Client: My target is the toxin HicA from Bacillota: MSQWAKLLARIHNNPKTVTFDELDNILQRAGYERRQPRSGSSHYVYTKGTRILTVPKHSPYVKESYVKAALRVLEEEGNES

My starting antibody Fv is: VH: EVQLVQSGAEVKKPGASVKVSCKASGYTFTDYYIHWVRQAPGQGLEWIGYIDADDGETTYRRKFQGRVTMTADTSTSTVYMELSSLRSEDTAVYYCARTDNPLKPYGGFAYWGQGTLVTVSS VL: DVQVTQSPSSLSASVGDRVTITCRSSQSIDDGDGYYTLSWYLHKPGKAPQLLIYETSRLDSGVPDRFSGSGSGTDFTLTISSLQPEDFATYYCQQSDITSITFGQGTKVEIK

Computed backbone of the complex, before any changes:
């Protein structure tokens, strides 16, 4: 939790410098299951119940808009409690 | 405010081509795919394909392969859909559409253009 | 290709009725080869389609809560708990993944 909370706060403050592994960690800790992409694809699929997210793997950083979109989904889930 | 504004109605003869534009505003154009969907009179909605506005990569429904071309112009935030070798059954309202989240690129189209009527008559 | 079939093709109902529309796909949403999302749209003549439900059961922003979605696997439903005059429209489900986007053939709802 403490390490998770620090990672989440860092990502909120610095969405331009988020690695794929950091975003992957956030999503999996939020309960998303990552699927292996189809052969030759850089797109990773994450599922949680009926929710489906498609995240392209980029290096060194995930596109800022994808980071912000992921955070928005997680915030919406928190509001559904 | 997200907006998708399409070009005006077109009347074409069989065998011609039509090019419909979809100008995007109110968001970062290259973050989202643009889909094209049509509805012929008395028919349901029919998906045509999409373009990734970032790199111009396209996916077309098999039925339209070889007749449809989609392009994106990032300098004007505009997507174009060109349909060639027109037939009377291509008479339809053509829509561009977008999801509300770049991580959900394939469905849940929250934003739609106003539609463009294309009439193909002999 | 994934096929999506709606039923009924049309119906007539009165204001206040509960209406249920079904959508059945030829491939399960959790079929392991791809992951499919399911959405519902309302479409009125002369207007663009309006998203009602995405990811099976989630209401789009501003959609009245008389609309609800449910289902899993190959069978999905849209329910209107108390039909209103403005709900006269044709309804479409959409099943989609990265390479396969298919609308149902539509269900026309007519208000008596």
């Amino acid at each position: 939790m403490s390490q998770w909370a620090k990672l989440l706060a860092r990502i909120h403050n610095n969405p331009k410098t988020v690695t794929f592994d950091e975003l992957d960690n956030i999503l999996q800790r939020a309960g998303y299951e990552r699927r292996q992409p189809r052969s030759g694809s850089s797109h990773y699929v994450y599922t949680k119940g009926t929710r489906i997210l498609t995240v392209p793997k980029h290096s060194p950083y995930v596109k800022e808009s994808y980071v912000k979109a992921a955070l928005r989904v997680l915030e919406e889930e928190g509001n559904e409690s | 405010e997200v907006q998708l504004v399409q070009s005006g109605a077109e009347v074409k003869k069989p065998g011609a081509s039509v090019k419909v534009s979809c100008k995007a505003s109110g968001y970062t154009f290259t973050d989202y795919y643009i889909h094209w969907v049509r509805q012929a009179p008395g028919q349901g909605l029919e998906w045509i394909g999409y373009i990734d506005a970032d790199d111009g990569e396209t996916t077309y429904r098999r039925k339209f392969q070889g007749r449809v071309t989609m392009t994106a112009d990032t300098s004007t935030s505009t997507v174009y859909m060109e349909l060639s070798s027109l037939r009377s059954e291509d008479t339809a309202v053509y829509y561009c559409a977008r999801t509300d989240n770049p991580l959900k690129p394939y469905g849940g189209f929250a934003y739609w253009g106003q539609g463009t009527l294309v009439t193909v008559s002999s | 290709d994934v096929q999506v079939t709606q039923s009924p093709s049309s119906l007539s109902a009165s204001v206040g009725d509960r209406v249920t529309i079904t959508c059945r796909s030829s491939q399960s949403i959790d079929d392991g080869d791809g992951y499919y999302t399911l959405s519902w749209y309302l479409h009125k003549p002369g207007k663009a389609p309006q998203l009602l439900i995405y990811e099976t059961s989630r209401l789009d922003s501003g959609v009245p809560d008389r609309f609800s979605g449910s289902g899993s696997g190959t069978d999905f439903t849209l329910t209107i708990s108390s039909l209103q005059p403005e709900d006269f429209a044709t309804y479409y489900c959409q099943q989609s993944d990265i390479t396969s986007i298919t609308f149902g053939q539509g269900t026309k709802v007519e208000i008596k």

What does the site look like?

Consultant: All structures and binding effects here are predicted; none are measured. H: and L: mark the antibody's heavy and light chains, each numbered sequentially, and target residues have no prefix.

CDR-H3 sits at the centre, where H:L103 nestles between strand residues L53 and V55 and helix residues Y66, A69 and A70. On one flank, H:D31 and H:D54 form salt bridges with K63. On the other, CDR-L2 meets T50 and R51, and L:D97 pairs with R38.

Client: What happens to binding if we go with H:K104V?

Consultant: Predicted binding gets weaker. This CDR-H3 lysine rests against L53, whereas valine only grazes I52 and L53, and L:T56 loses contact with T50. Valine's short, branched side chain probably cannot follow the strand as lysine does. Lysine stays.

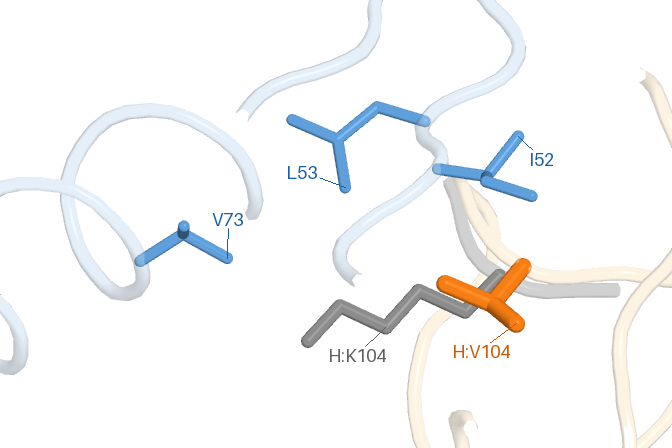
H:K104V, with the old side chain gray, the new one orange, and target I52, L53 and V73 blue. Throughout, dashed lines are the polar contacts of just the one model drawn; some don't hold up in repeat predictions, and the text doesn't count them.

Client: Does H:T30D with H:K104Y improve on the best design so far?

Consultant: No, predicted binding declines sharply. H:T30 in CDR-H1 makes a backbone hydrogen bond to K63, and H:K104 lies against L53. The variant has no reliable bound structure, so its contacts are unknown and neither replacement can be singled out.

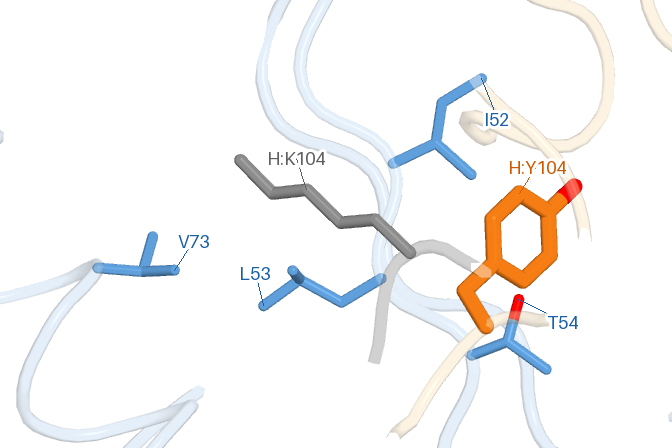
H:K104Y overlaid on the earlier pose, near target I52, L53, T54 and V73.

Client: Suppose H:L103Y and L:G34W are introduced. What happens?

Consultant: Binding is expected to weaken greatly, and the complex cannot be placed confidently. Tyrosine may be too bulky for the pocket H:L103 occupies. Tryptophan also adds bulk in CDR-L1, where glycine just brushes R38, so either could be responsible.

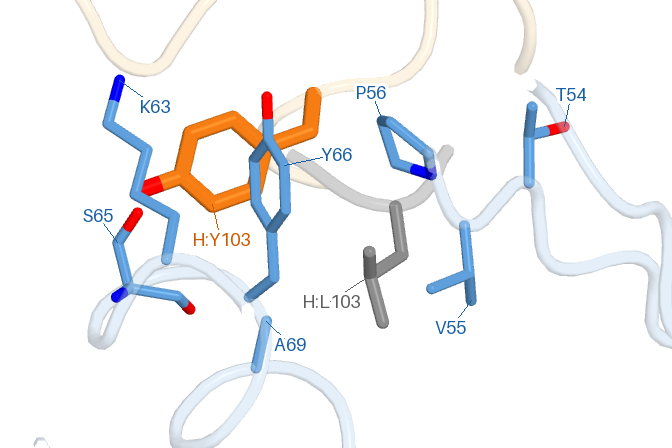
H:L103Y overlaid on the earlier pose, among target V55, Y66 and A69.

Client: Explain what L:Y36L with L:I98D does to binding.

Consultant: The pair enhances predicted binding. In CDR-L1, tyrosine and leucine alike only skim I52. In CDR-L3, isoleucine has no lasting contact, while aspartate joins L:D97 in pairing with the positively charged R38. That salt bridge is a plausible reason, though the replacements are not tested separately. Both carry forward.

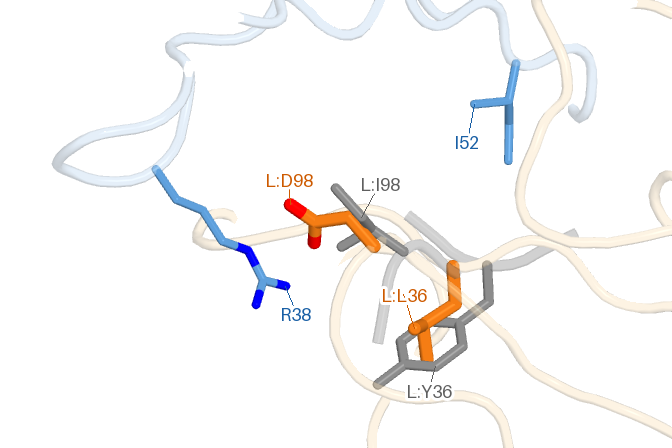
L:I98D and L:Y36L, with target R38 and I52.

Client: How would you characterise the impact of L:S57D on the bound state?

Consultant: The modelled bound state is stabilised. This CDR-L2 serine hardly reaches T50, but aspartate forms a salt bridge with R51, and L:E55 gains a backbone hydrogen bond to that arginine. The acid may also offset repulsion between R51 and nearby L:R58. It joins the best design so far.

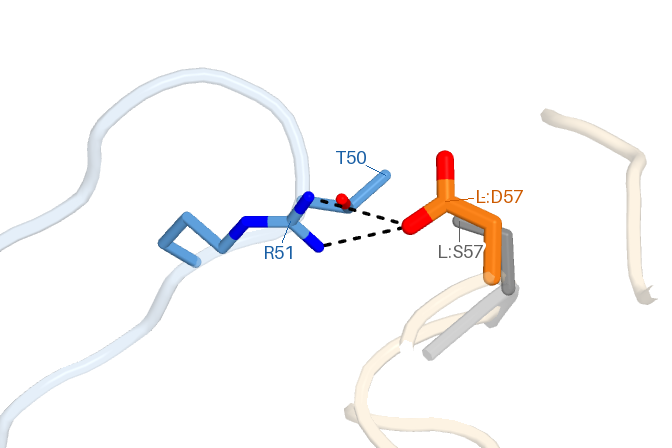
L:S57D beside target T50 and R51.

Client: Sort H:D54Q with H:Y106H into a bin: stronger binder, weaker binder, or no change.

Consultant: A much weaker predicted binder, with no dependable pose. Glutamine removes the CDR-H2 charge that pairs with K63, and histidine puts a smaller, more polar ring where H:Y106 leans on T54. Either loss could matter.

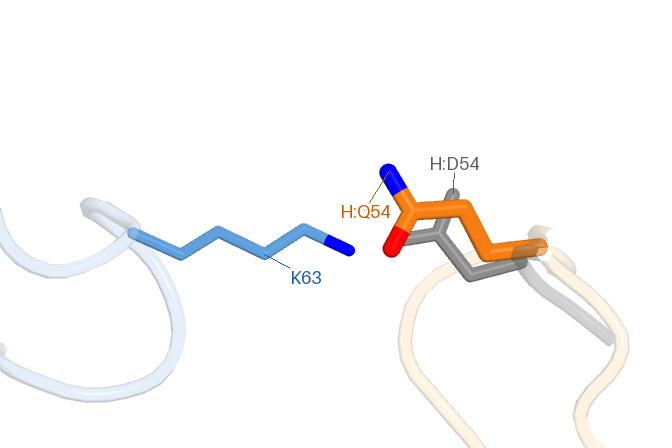
H:D54Q overlaid on the earlier pose, beside target K63.

Client: What happens to binding if we go with H:K104I?

Consultant: Computed binding gets far weaker. Isoleucine settles against I52 instead of L53. Meanwhile, H:L103 loses V55, and L:E55 loses hydrogen bonds to R51 and the I52 backbone. As with valine, branching close to the backbone seems to fit poorly and disturb other contacts.

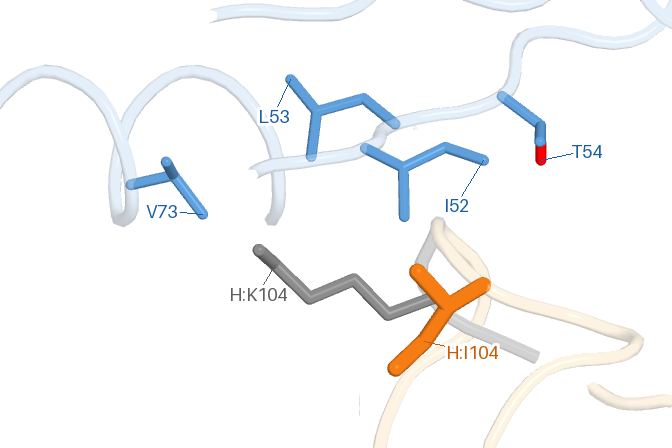
H:K104I with target I52, L53, T54 and V73.

Client: Does the version with H:Y106F and L:D57G bind better than the best design so far?

Consultant: No, predicted binding declines. Phenylalanine keeps the T54 contact and adds H43, but glycine gives up the R51 salt bridge. H:D31 also loses its bonds to K63 and S65, and H:L103 loses V55. New contacts from H:D54 to K63 and L:D98 to S41 apparently do not compensate. This fits the value of L:D57, although phenylalanine may contribute too.

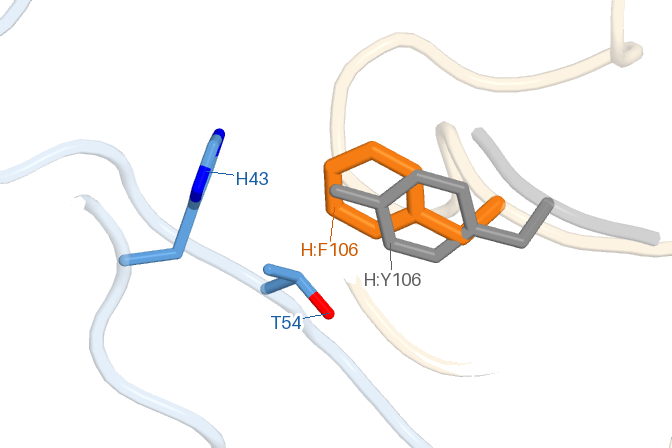
H:Y106F beside target H43 and T54.

Client: Suppose H:P105S is introduced. What happens?

Consultant: Binding is predicted to weaken considerably. Proline sits against T54, while serine hydrogen-bonds to it, and H:L103 gains a backbone hydrogen bond there too. However, H:D31 loses its K63 salt bridge, and L:E55 its bond to the I52 backbone. Proline's rigidity probably holds CDR-H3 in a shape that suits both flanks.

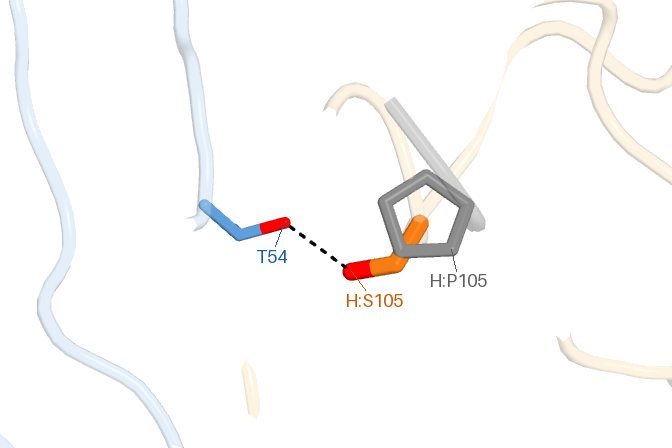
H:P105S beside target T54.

Client: Explain what H:D31F with H:L103V does to binding.

Consultant: Together they severely impair predicted binding, leaving no trustworthy pose. Phenylalanine cannot reproduce the aspartate's salt bridge to K63 or hydrogen bond to S65, and valine may be too short to fill leucine's pocket. Their effects cannot be separated.

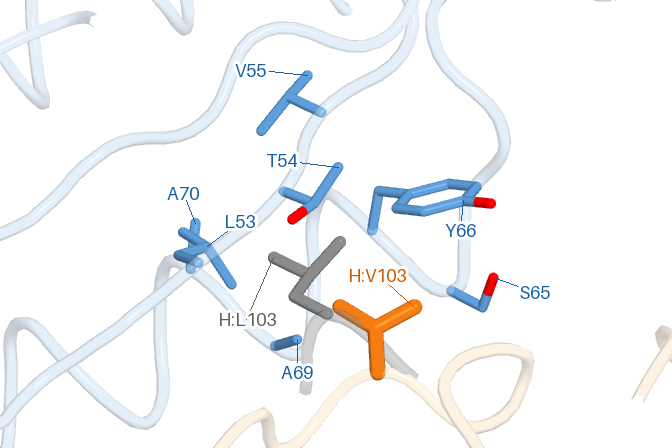
H:L103V among target L53, V55, Y66, A69 and A70.

Client: How do H:D54K and L:G32A together affect the bound state?

Consultant: The modelled bound state is strongly destabilised, and its geometry is uncertain. Lysine puts a positive charge where aspartate pairs with K63, so repulsion is plausible. L:G32 makes only glancing contact with R35, but alanine could also alter the shape of CDR-L1.

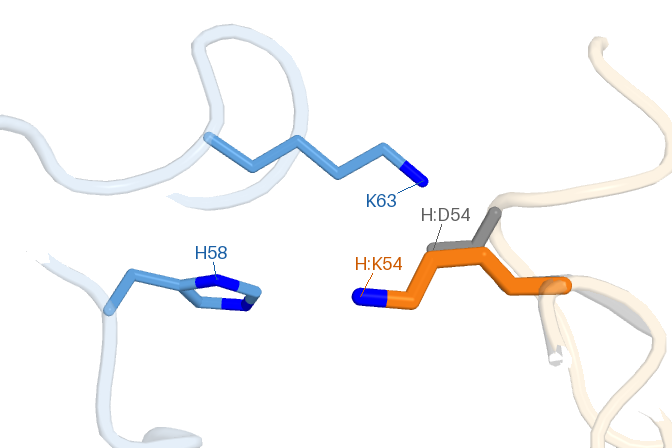
H:D54K overlaid on the earlier pose, near target H58 and K63.

Client: Which bin for H:K104L with L:E55M: stronger, weaker, or no change?

Consultant: Far weaker, by prediction. Leucine replaces the lysine lying along L53. L:E55 rests against R51 and hydrogen-bonds with T50, R51 and I52, a network that methionine, lacking a carboxylate, is unlikely to preserve fully. No convincing pose emerges to show which change matters more.

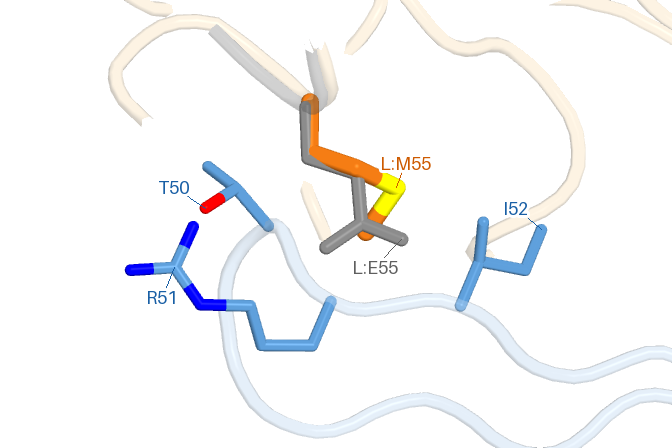
L:E55M overlaid on the earlier pose, beside target T50, R51 and I52.

Client: What happens to binding with H:N101D?

Consultant: Predicted binding gets much weaker. This CDR-H3 asparagine lightly touches A69, R72 and V73. Aspartate gains a salt bridge with R72, but L:D98 loses its bridge to R38, and L:E55 its bond to the I52 backbone. The new attraction may shift the antibody at the light chain's expense.

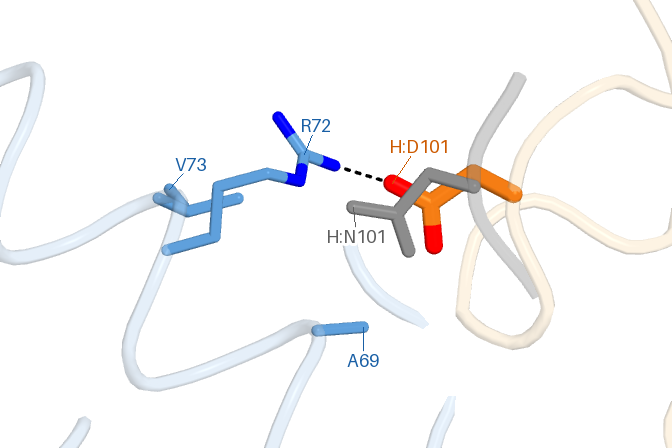
H:N101D near target A69, R72 and V73.

Client: Compared with the best design so far, does H:G107I improve binding?

Consultant: Yes, predicted binding improves. This CDR-H3 glycine has no persistent target contact, whereas isoleucine lies against I52. Covering that hydrophobic side chain apparently outweighs a lost salt bridge between L:D30 and R35. The replacement carries forward.

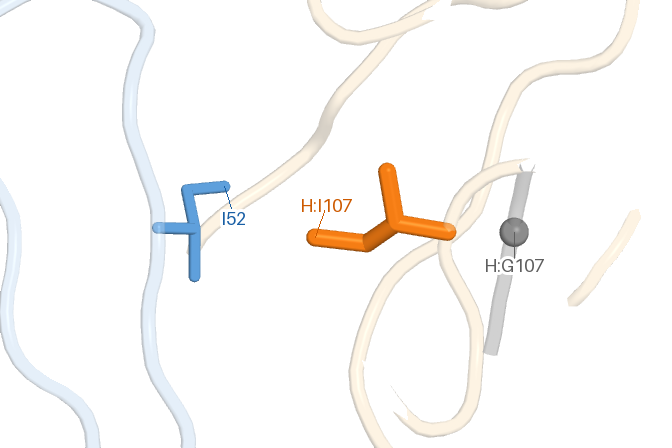
H:G107I beside target I52.

Client: Suppose L:Y35M is introduced. What happens?

Consultant: Little change in binding is expected. This CDR-L1 tyrosine now contacts V45. Methionine keeps that contact and adds R38, while L:T56 loses T50. The gain and loss may cancel, and tyrosine stays.

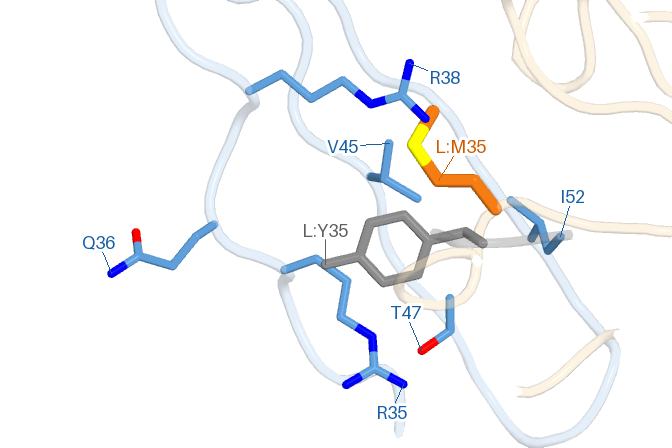
L:Y35M with target residues including R38, V45 and I52.

Client: Which design is best overall?

Consultant: The one carrying L:Y36L, L:I98D, L:S57D and H:G107I. It is predicted to bind far better than the start, with a confidently modelled interface.

Its sequence is: VH: EVQLVQSGAEVKKPGASVKVSCKASGYTFTDYYIHWVRQAPGQGLEWIGYIDADDGETTYRRKFQGRVTMTADTSTSTVYMELSSLRSEDTAVYYCARTDNPLKPYIGFAYWGQGTLVTVSS VL: DVQVTQSPSSLSASVGDRVTITCRSSQSIDDGDGYLTLSWYLHKPGKAPQLLIYETDRLDSGVPDRFSGSGSGTDFTLTISSLQPEDFATYYCQQSDDTSITFGQGTKVEIK

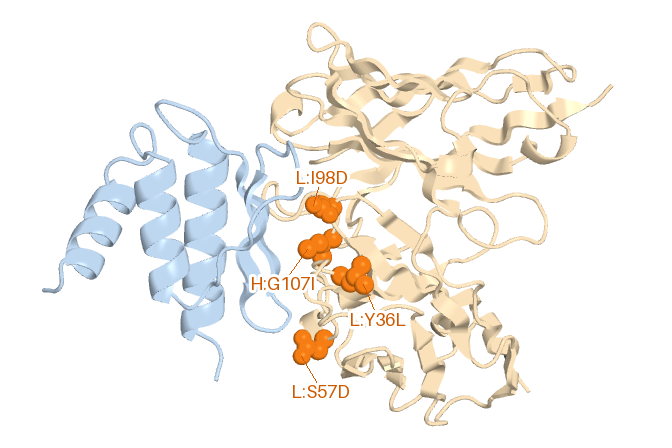
The final complex, with the target pale blue, the binder pale orange, and side chains that differ from the start as orange spheres.

Client: What does this target want from a binder?

Consultant: The predictions favor a closely fitted CDR-H3 flanked by acids. At the centre, keep leucine at H:103 between strand and helix, long, unbranched lysine at H:104, rigid proline at H:105 and hydrophobic isoleucine at H:107 against I52. Around them, keep H:D31 and H:D54 facing K63, L:E55 and L:D57 by R51, and L:D97 and L:D98 facing R38. The evidence is firmest for H:104, H:105, H:107 and L:57, each changed alone; the rest relies on paired replacements or modelled contacts. L:35 accepts tyrosine or methionine.

The predictions argue against branching at H:104, loosening H:105 and, less certainly, resizing H:103 or removing the acids near K63. They also disfavor aspartate at H:101: a new salt bridge can be a poor trade when contacts elsewhere give way.